The target is an archaeal TfoX N-terminal domain-containing protein: MKWYNEELTSKLRESLEKEIIGWYKVTSKKMLGCPCYLANGKMFAGLITKAVVITKLTEFEIIEIKKLHETKPFNVGGKTLKKWGCLPLDPIDLKSILPLIVKSYERALNKK

The starting binder is a nanobody, numbered sequentially along its chain: QVQLQESGGGLVQAGGSLRLSCAASGSNFRIRRMGWYRQAPGKQRELVAHSFGEYGEVYADSVKGRFTISRDNAKNTVYLQMNSLKPEDTAVYYCNAFVRTSSGDYYDYWGQGTQVTVSS

In silico complex, binder last:
Amino acid sequence: MKWYNEELTSKLRESLEKEIIGWYKVTSKKMLGCPCYLANGKMFAGLITKAVVITKLTEFEIIEIKKLHETKPFNVGGKTLKKWGCLPLDPIDLKSILPLIVKSYERALNKK
Amino acid sequence: QVQLQESGGGLVQAGGSLRLSCAASGSNFRIRRMGWYRQAPGKQRELVAHSFGEYGEVYADSVKGRFTISRDNAKNTVYLQMNSLKPEDTAVYYCNAFVRTSSGDYYDYWGQGTQVTVSS
């Protein structure tokens, strides 16, 4: 159904965009109504309602996130996307995951 | 108003090393990111490395493992240690700083560039 509610997520979106706006080759678009952020045309992050999605993480990084943050499985069409971290966050906690966003960004930027 | 001053470029043999420096000066600014770009003749300017401070560094794959970016926040200076240089690293290297002013505006500042030439 609807994956993204702007009214509930606007502060998180604004905080995220303040950090990543102007990064080299970063663009944004909406996919299924969700803000998605691309580096060199490859998605590295996105938003769903009250949560940040990070798309280019290793299995080790996902395991480490689960030790430190509440995470949700990210399911599309009945499938769980194993390499995507879905982190419900308040905007104040965004800085704690910025290292992971930077890693995902680097991988997207360099992916052929 | 921020000014960027690069130094450390020059001619070096393949396999050699250089260290670039870029000092930012000016008043009433807060640096969000500092980094290095390069442009070879006839090519588009490309990212070499960005420093995000405590949040990490990003490198182009072509330089990963050979180049290291670092920052000295007290001096508003970014460095690029370039090891195992190759002729394809020949380019003008530009320092970039992305800053936010007290008014909330964002500005990109660029240095004048420093030539790096790697002979085979």

Every structure and binding outcome here is a computed prediction, and none comes from an experiment.

We begin with Y to Q at position 59, in the binder's CDR2, where the backbone hydrogen-bonds to target E106 and N110. The prediction is a large regression from the starting design. The variant has no reliable placement on the target. Glutamine has the same backbone atoms, so the tyrosine ring may be what holds them in position. The starting design remains the parent sequence, the best so far, on which we build.

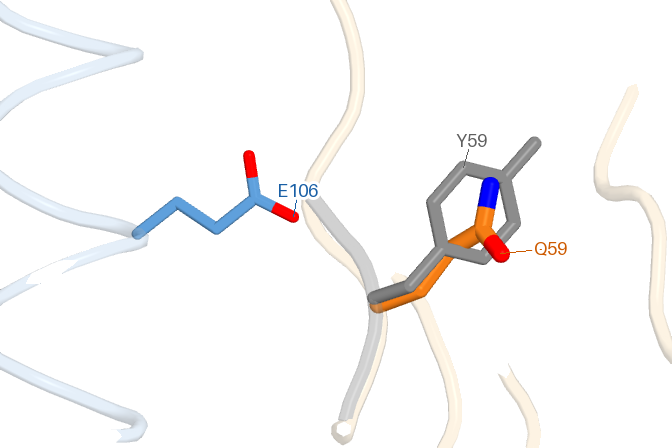
Y to Q at position 59 near target E106, with the old side chain gray, the new one orange and the target blue. Dashes in these pictures mark polar contacts in a single prediction; the text counts only contacts that most of the models share.

The next step combines E to P at position 57 with Y to L at position 59. Binder E57 only grazes target V102 and E106, while Y59 makes those backbone bonds. This variant is predicted to perform far worse than the parent sequence, and its pose is uncertain. Proline may distort CDR2, or leucine may be a poor stand-in for the ring; we cannot separate the two.

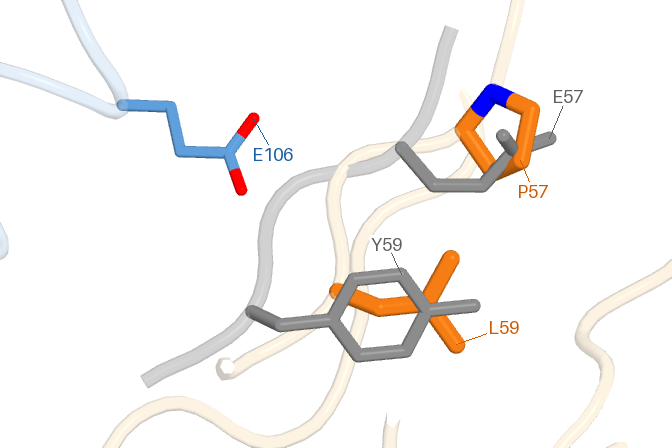
E to P at position 57 and Y to L at position 59, with target E106.

Now we change that lightly touching glutamate alone, E to H at position 57. The histidine form is modelled to grip the target far less tightly. No convincing complex emerges, and the glutamate's faint contacts do not explain so large a loss.

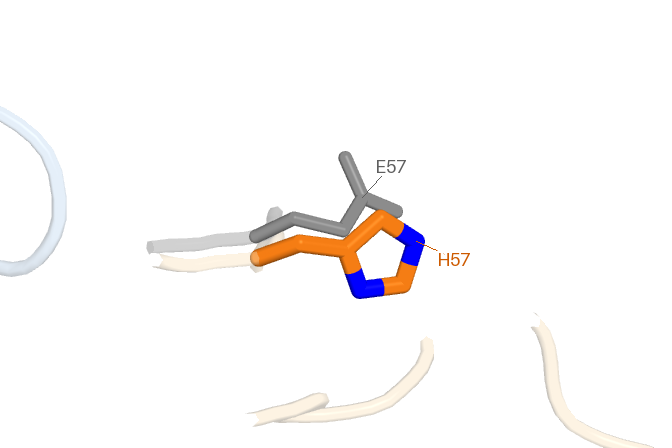
E to H at position 57, with no target residue close enough to draw.

We move to CDR1 for R to L at position 33. This arginine hydrogen-bonds to the backbone of target G22 and lies against target W23. With leucine present, the binder's predicted hold loosens sharply, and its placement becomes unclear. Leucine offers a nonpolar surface, but its side chain cannot donate a hydrogen bond, which may be part of the cost.

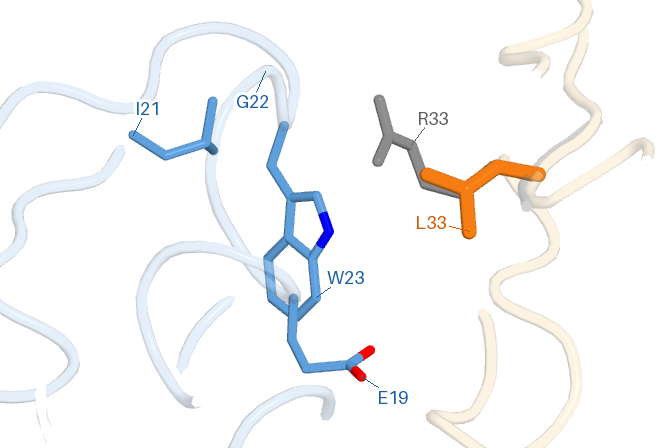
R to L at position 33, overlaid on the parent's pose, with target E19, I21, G22 and W23.

Next is V to R at position 58, a CDR2 residue that rests against Y105 and E106 on a target helix. Binding is expected to fall steeply relative to the parent sequence. There is no trustworthy pose to inspect. Arginine could in principle pair with the target's glutamate, but it is probably too long for the space valine fills.

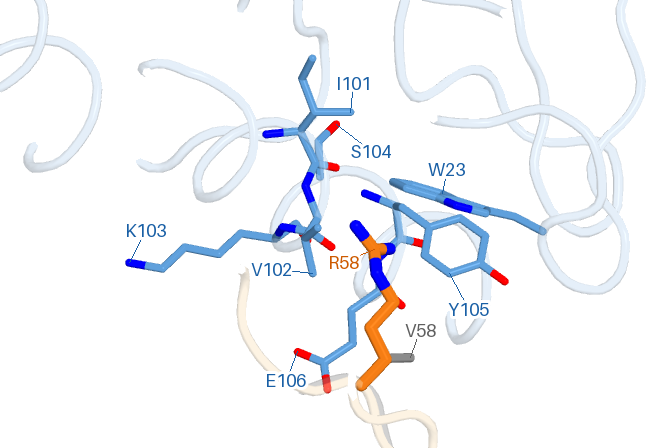
V to R at position 58, overlaid on the parent's pose, with target residues including W23, V102, Y105 and E106.

Back in CDR1, we take N to G at position 28, which has no lasting contact with the target. The variant is predicted to gain affinity. Glycine makes no lasting contact either, so the interface offers no explanation, though the loop may find a favorable shape more easily. This substitution is carried forward in the new parent sequence.

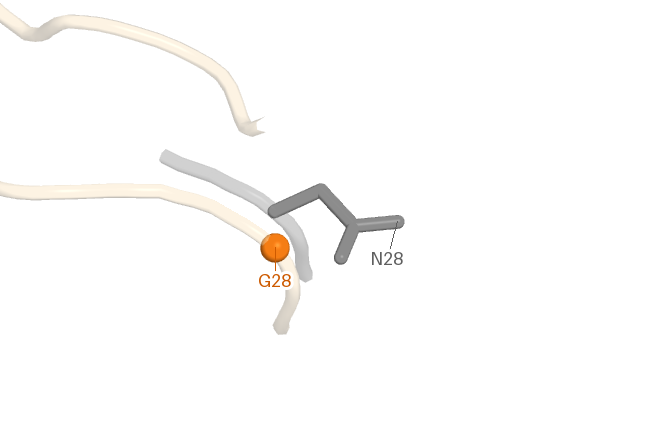
N to G at position 28, with no target residue near enough to show.

On this background we revisit V to R at position 58, replacing the valine that meets target Y105 and E106. The computed result is a large regression from the parent sequence, again without a dependable pose. The glycine in CDR1 apparently does nothing to make room for arginine here.

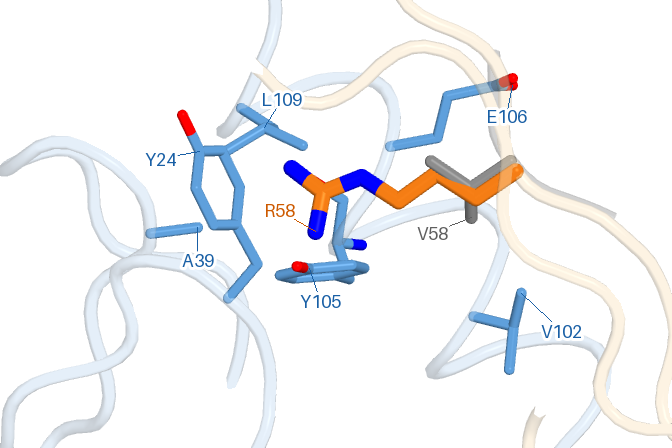
V to R at position 58, overlaid on the parent's pose, with target residues including Y24, Y105, E106 and L109.

This step pairs R to K at position 33 with Y to L at position 59. The arginine contacts target G22 and W23, and the tyrosine's backbone bonds to target E106 and N110. The pair performs far worse than the parent sequence in the prediction, with no clear binding arrangement. Keeping a positive charge at position 33 is not enough in this combination, but either substitution could be responsible.

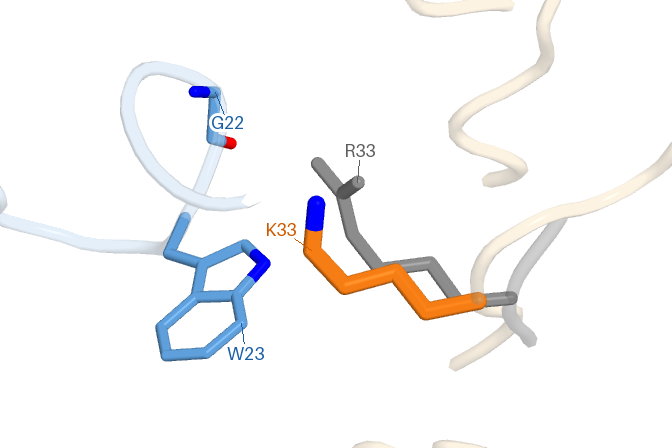
R to K at position 33, with target G22 and W23.

In CDR3 we make Y to E at position 106 of the binder, where the tyrosine has no steady partner on the target. The glutamate form is predicted to grip more tightly. The new side chain just brushes target K18, a lysine that also has binder R100 close by. A negative charge may ease the repulsion between those two positive groups. It joins G28 in the parent sequence.

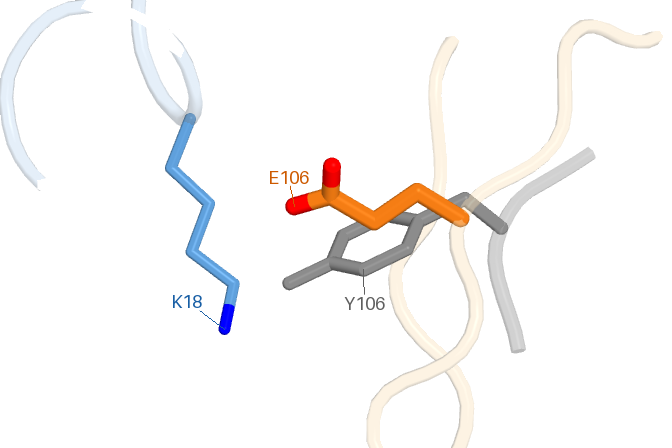
Y to E at binder position 106, with target K18.

Staying in CDR3, we combine F to H at position 98 with D to N at position 108. Neither original residue consistently touches the target. With both substitutions present, the modelled hold tightens. The new residues make no consistent contact either, so contacts do not explain the gain, and neither can take the credit alone. Both enter the parent sequence.

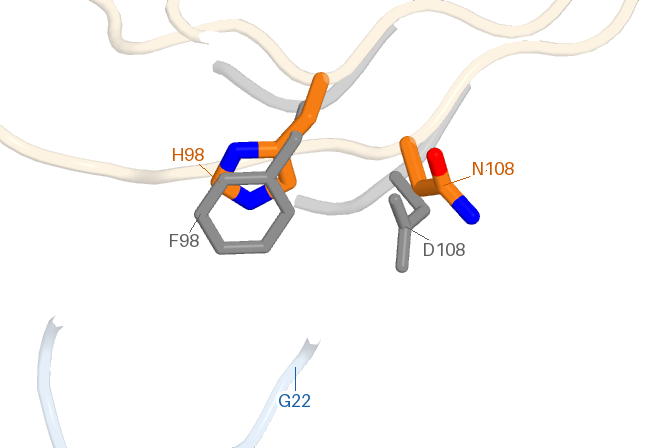
F to H at position 98 and D to N at position 108, with target G22.

Then comes I to V at position 31, a CDR1 residue with no regular target contact. Binding is expected to stay about level with the parent sequence. Valine also stays out of the interface, and trimming one carbon here seems to matter little. We keep isoleucine.

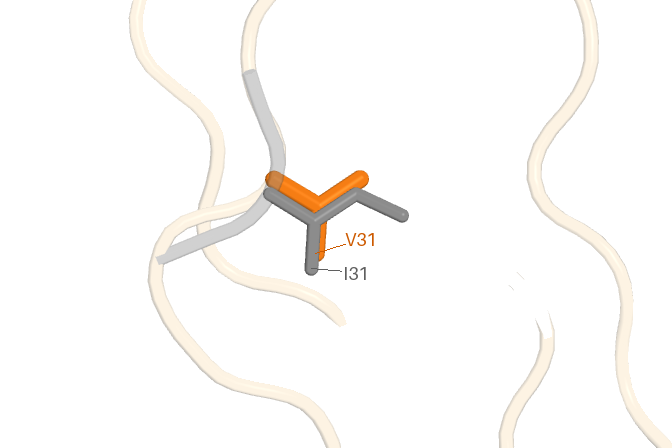
I to V at position 31, with no target residue within drawing range.

Now consider R to G at position 33, which removes the side chain that reaches target G22 and W23. The variant is predicted to keep roughly the affinity of the parent sequence. Glycine has no stable contact, but binder H98 now leans on target G22, and binder N108 hydrogen-bonds to that residue's backbone. CDR3 seems to take over the arginine's job, using two residues the earlier leucine variant lacked. The parent sequence retains R33.

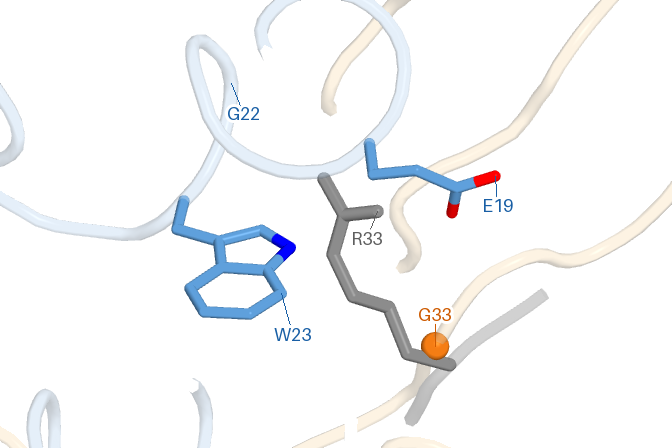
R to G at position 33, with target E19, G22 and W23.

At the same site, facing target G22 and W23, we try R to K at position 33 on its own. The prediction is a large regression from the parent sequence. Lysine still lies against W23 but loses the hydrogen bond to G22. A plausible reading is that the target's backbone needs a partner: arginine supplies one, glycine lets binder N108 in, and lysine or leucine fills the space without making the bond.

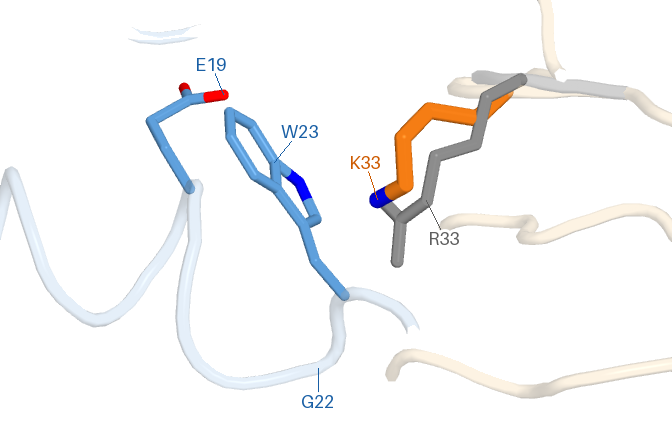
R to K at position 33, with target E19, G22 and W23.

We return to the valine beside target Y105 and E106, with V to Y at position 58. This variant is computed to perform far worse than the parent sequence, and it cannot be placed with confidence. An uncharged aromatic fares as poorly as arginine, which points toward size as the shared problem.

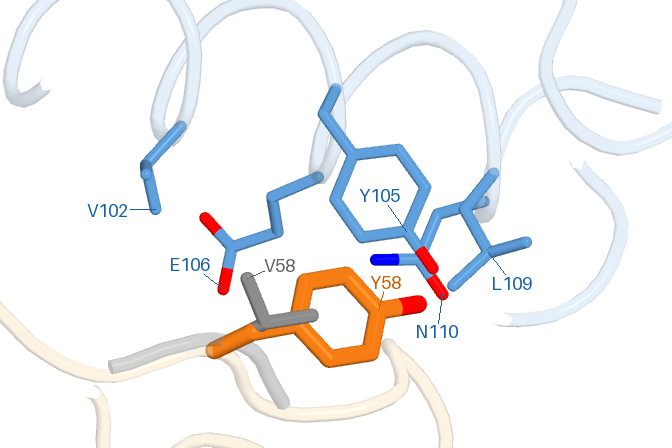
V to Y at position 58, overlaid on the parent's pose, with target V102, Y105, E106, L109 and N110.

Another step joins F to M at position 52 with V to K at position 58. Binder F52, in CDR2, nestles against target W23, V102 and Y105, while V58 meets Y105 and E106. This form is predicted to grip far less tightly, and no firm pose results. Methionine gives up a flat ring and lysine puts another long side chain at position 58; either or both could do the damage.

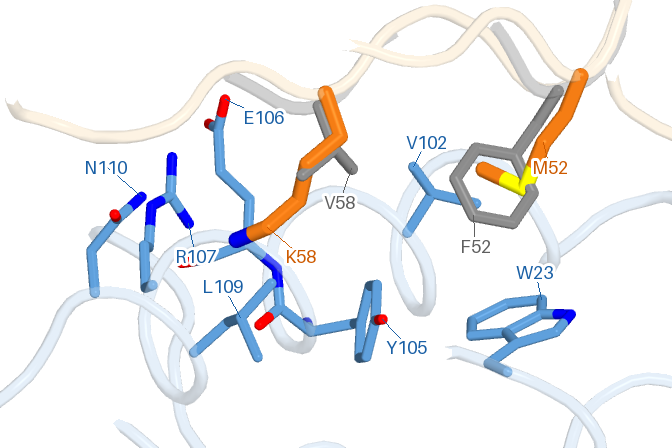
F to M at position 52 and V to K at position 58, overlaid on the parent's pose, with target residues including W23, V102, Y105 and E106.

With F to Y at position 52, we add a hydroxyl to the ring that touches target W23, V102 and Y105. Once it is present, the modelled hold loosens greatly, leaving the binding geometry unresolved. This largely nonpolar patch probably has neither room nor a hydrogen-bond partner for the added group.

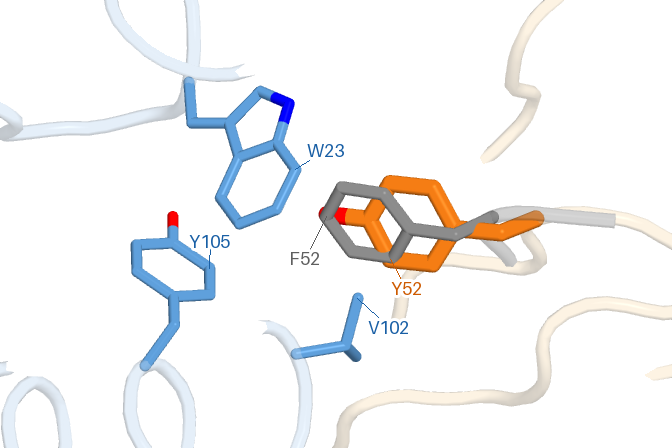
F to Y at position 52, overlaid on the parent's pose, with target W23, V102 and Y105.

Next we pair Y to F at position 55 with Y to N at position 59. Binder Y55, in CDR2, covers target L98 and P99, and the Y59 backbone bonds to target E106 and N110. Binding is expected to drop far below that of the parent sequence, with no credible pose. Every variant replacing Y59 has fared badly, which makes asparagine a suspect, but the lost hydroxyl at position 55 may also matter.

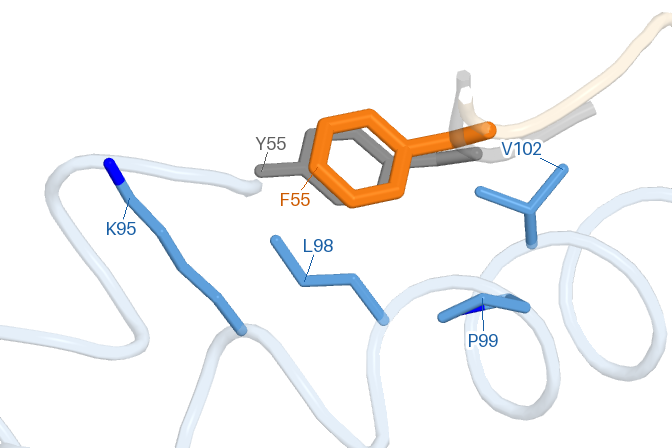
Y to F at position 55, overlaid on the parent's pose, with target K95, L98, P99 and V102.

We also try Y to Q at position 55, exchanging the ring over target L98 and P99 for a flexible amide. The variant is predicted to suffer a large loss of affinity. Its position on the target is undetermined, but polar glutamine is likely a poor cover for leucine and proline. The parent sequence stands.

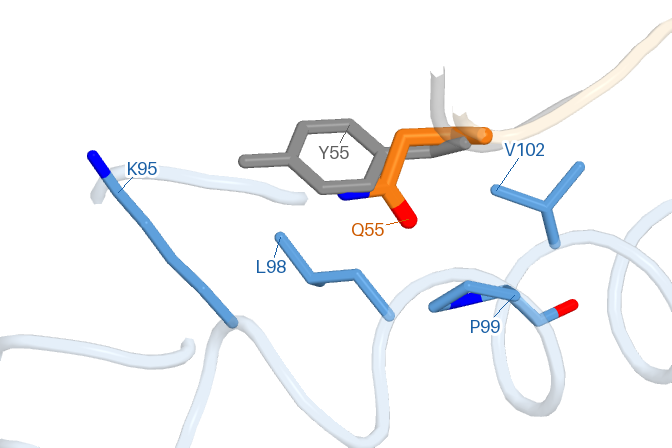
Y to Q at position 55, overlaid on the parent's pose, with target K95, L98, P99 and V102.

The best design overall carries N to G at position 28, F to H at position 98, Y to E at position 106 and D to N at position 108. It is predicted to bind far better than the start, with moderate confidence in its interface.

Here is its sequence: QVQLQESGGGLVQAGGSLRLSCAASGSGFRIRRMGWYRQAPGKQRELVAHSFGEYGEVYADSVKGRFTISRDNAKNTVYLQMNSLKPEDTAVYYCNAHVRTSSGDEYNYWGQGTQVTVSS

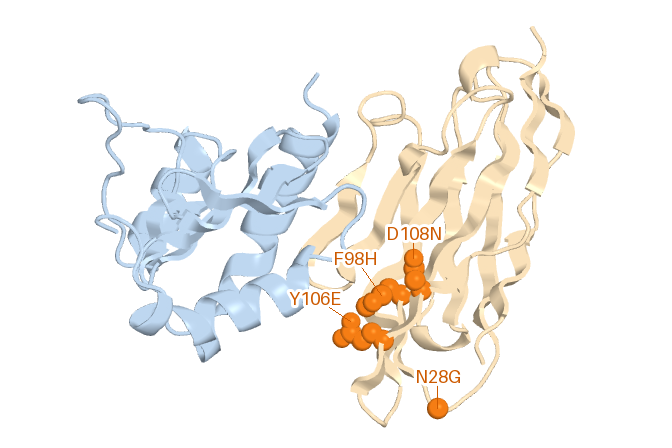
The whole final complex, with the target pale blue, the binder pale orange and side chains that differ from the start as orange spheres.

So what does this target want? Along its helical face, the predictions favor the original CDR2: phenylalanine at position 52, tyrosine at 55, glutamate at 57, compact valine at 58, and tyrosine at 59 with its backbone bonds. At target G22 they favor a hydrogen-bond donor, supplied by binder R33.

Other modelled contacts are never varied. Binder R32 and K64 form salt bridges with target E19 and E106, respectively. Framework residues Y37, R45 and L47 meet target Y24, and binder D61 meets target N110.

The predicted gains lie outside that core: glycine at binder position 28, glutamate at 106 near target K18, and histidine at 98 together with asparagine at 108. The predictions argue against long or bulky residues at 58, a hydroxyl at 52, glutamine at 55, histidine at 57, losing the ring at 59, and lysine or leucine at 33.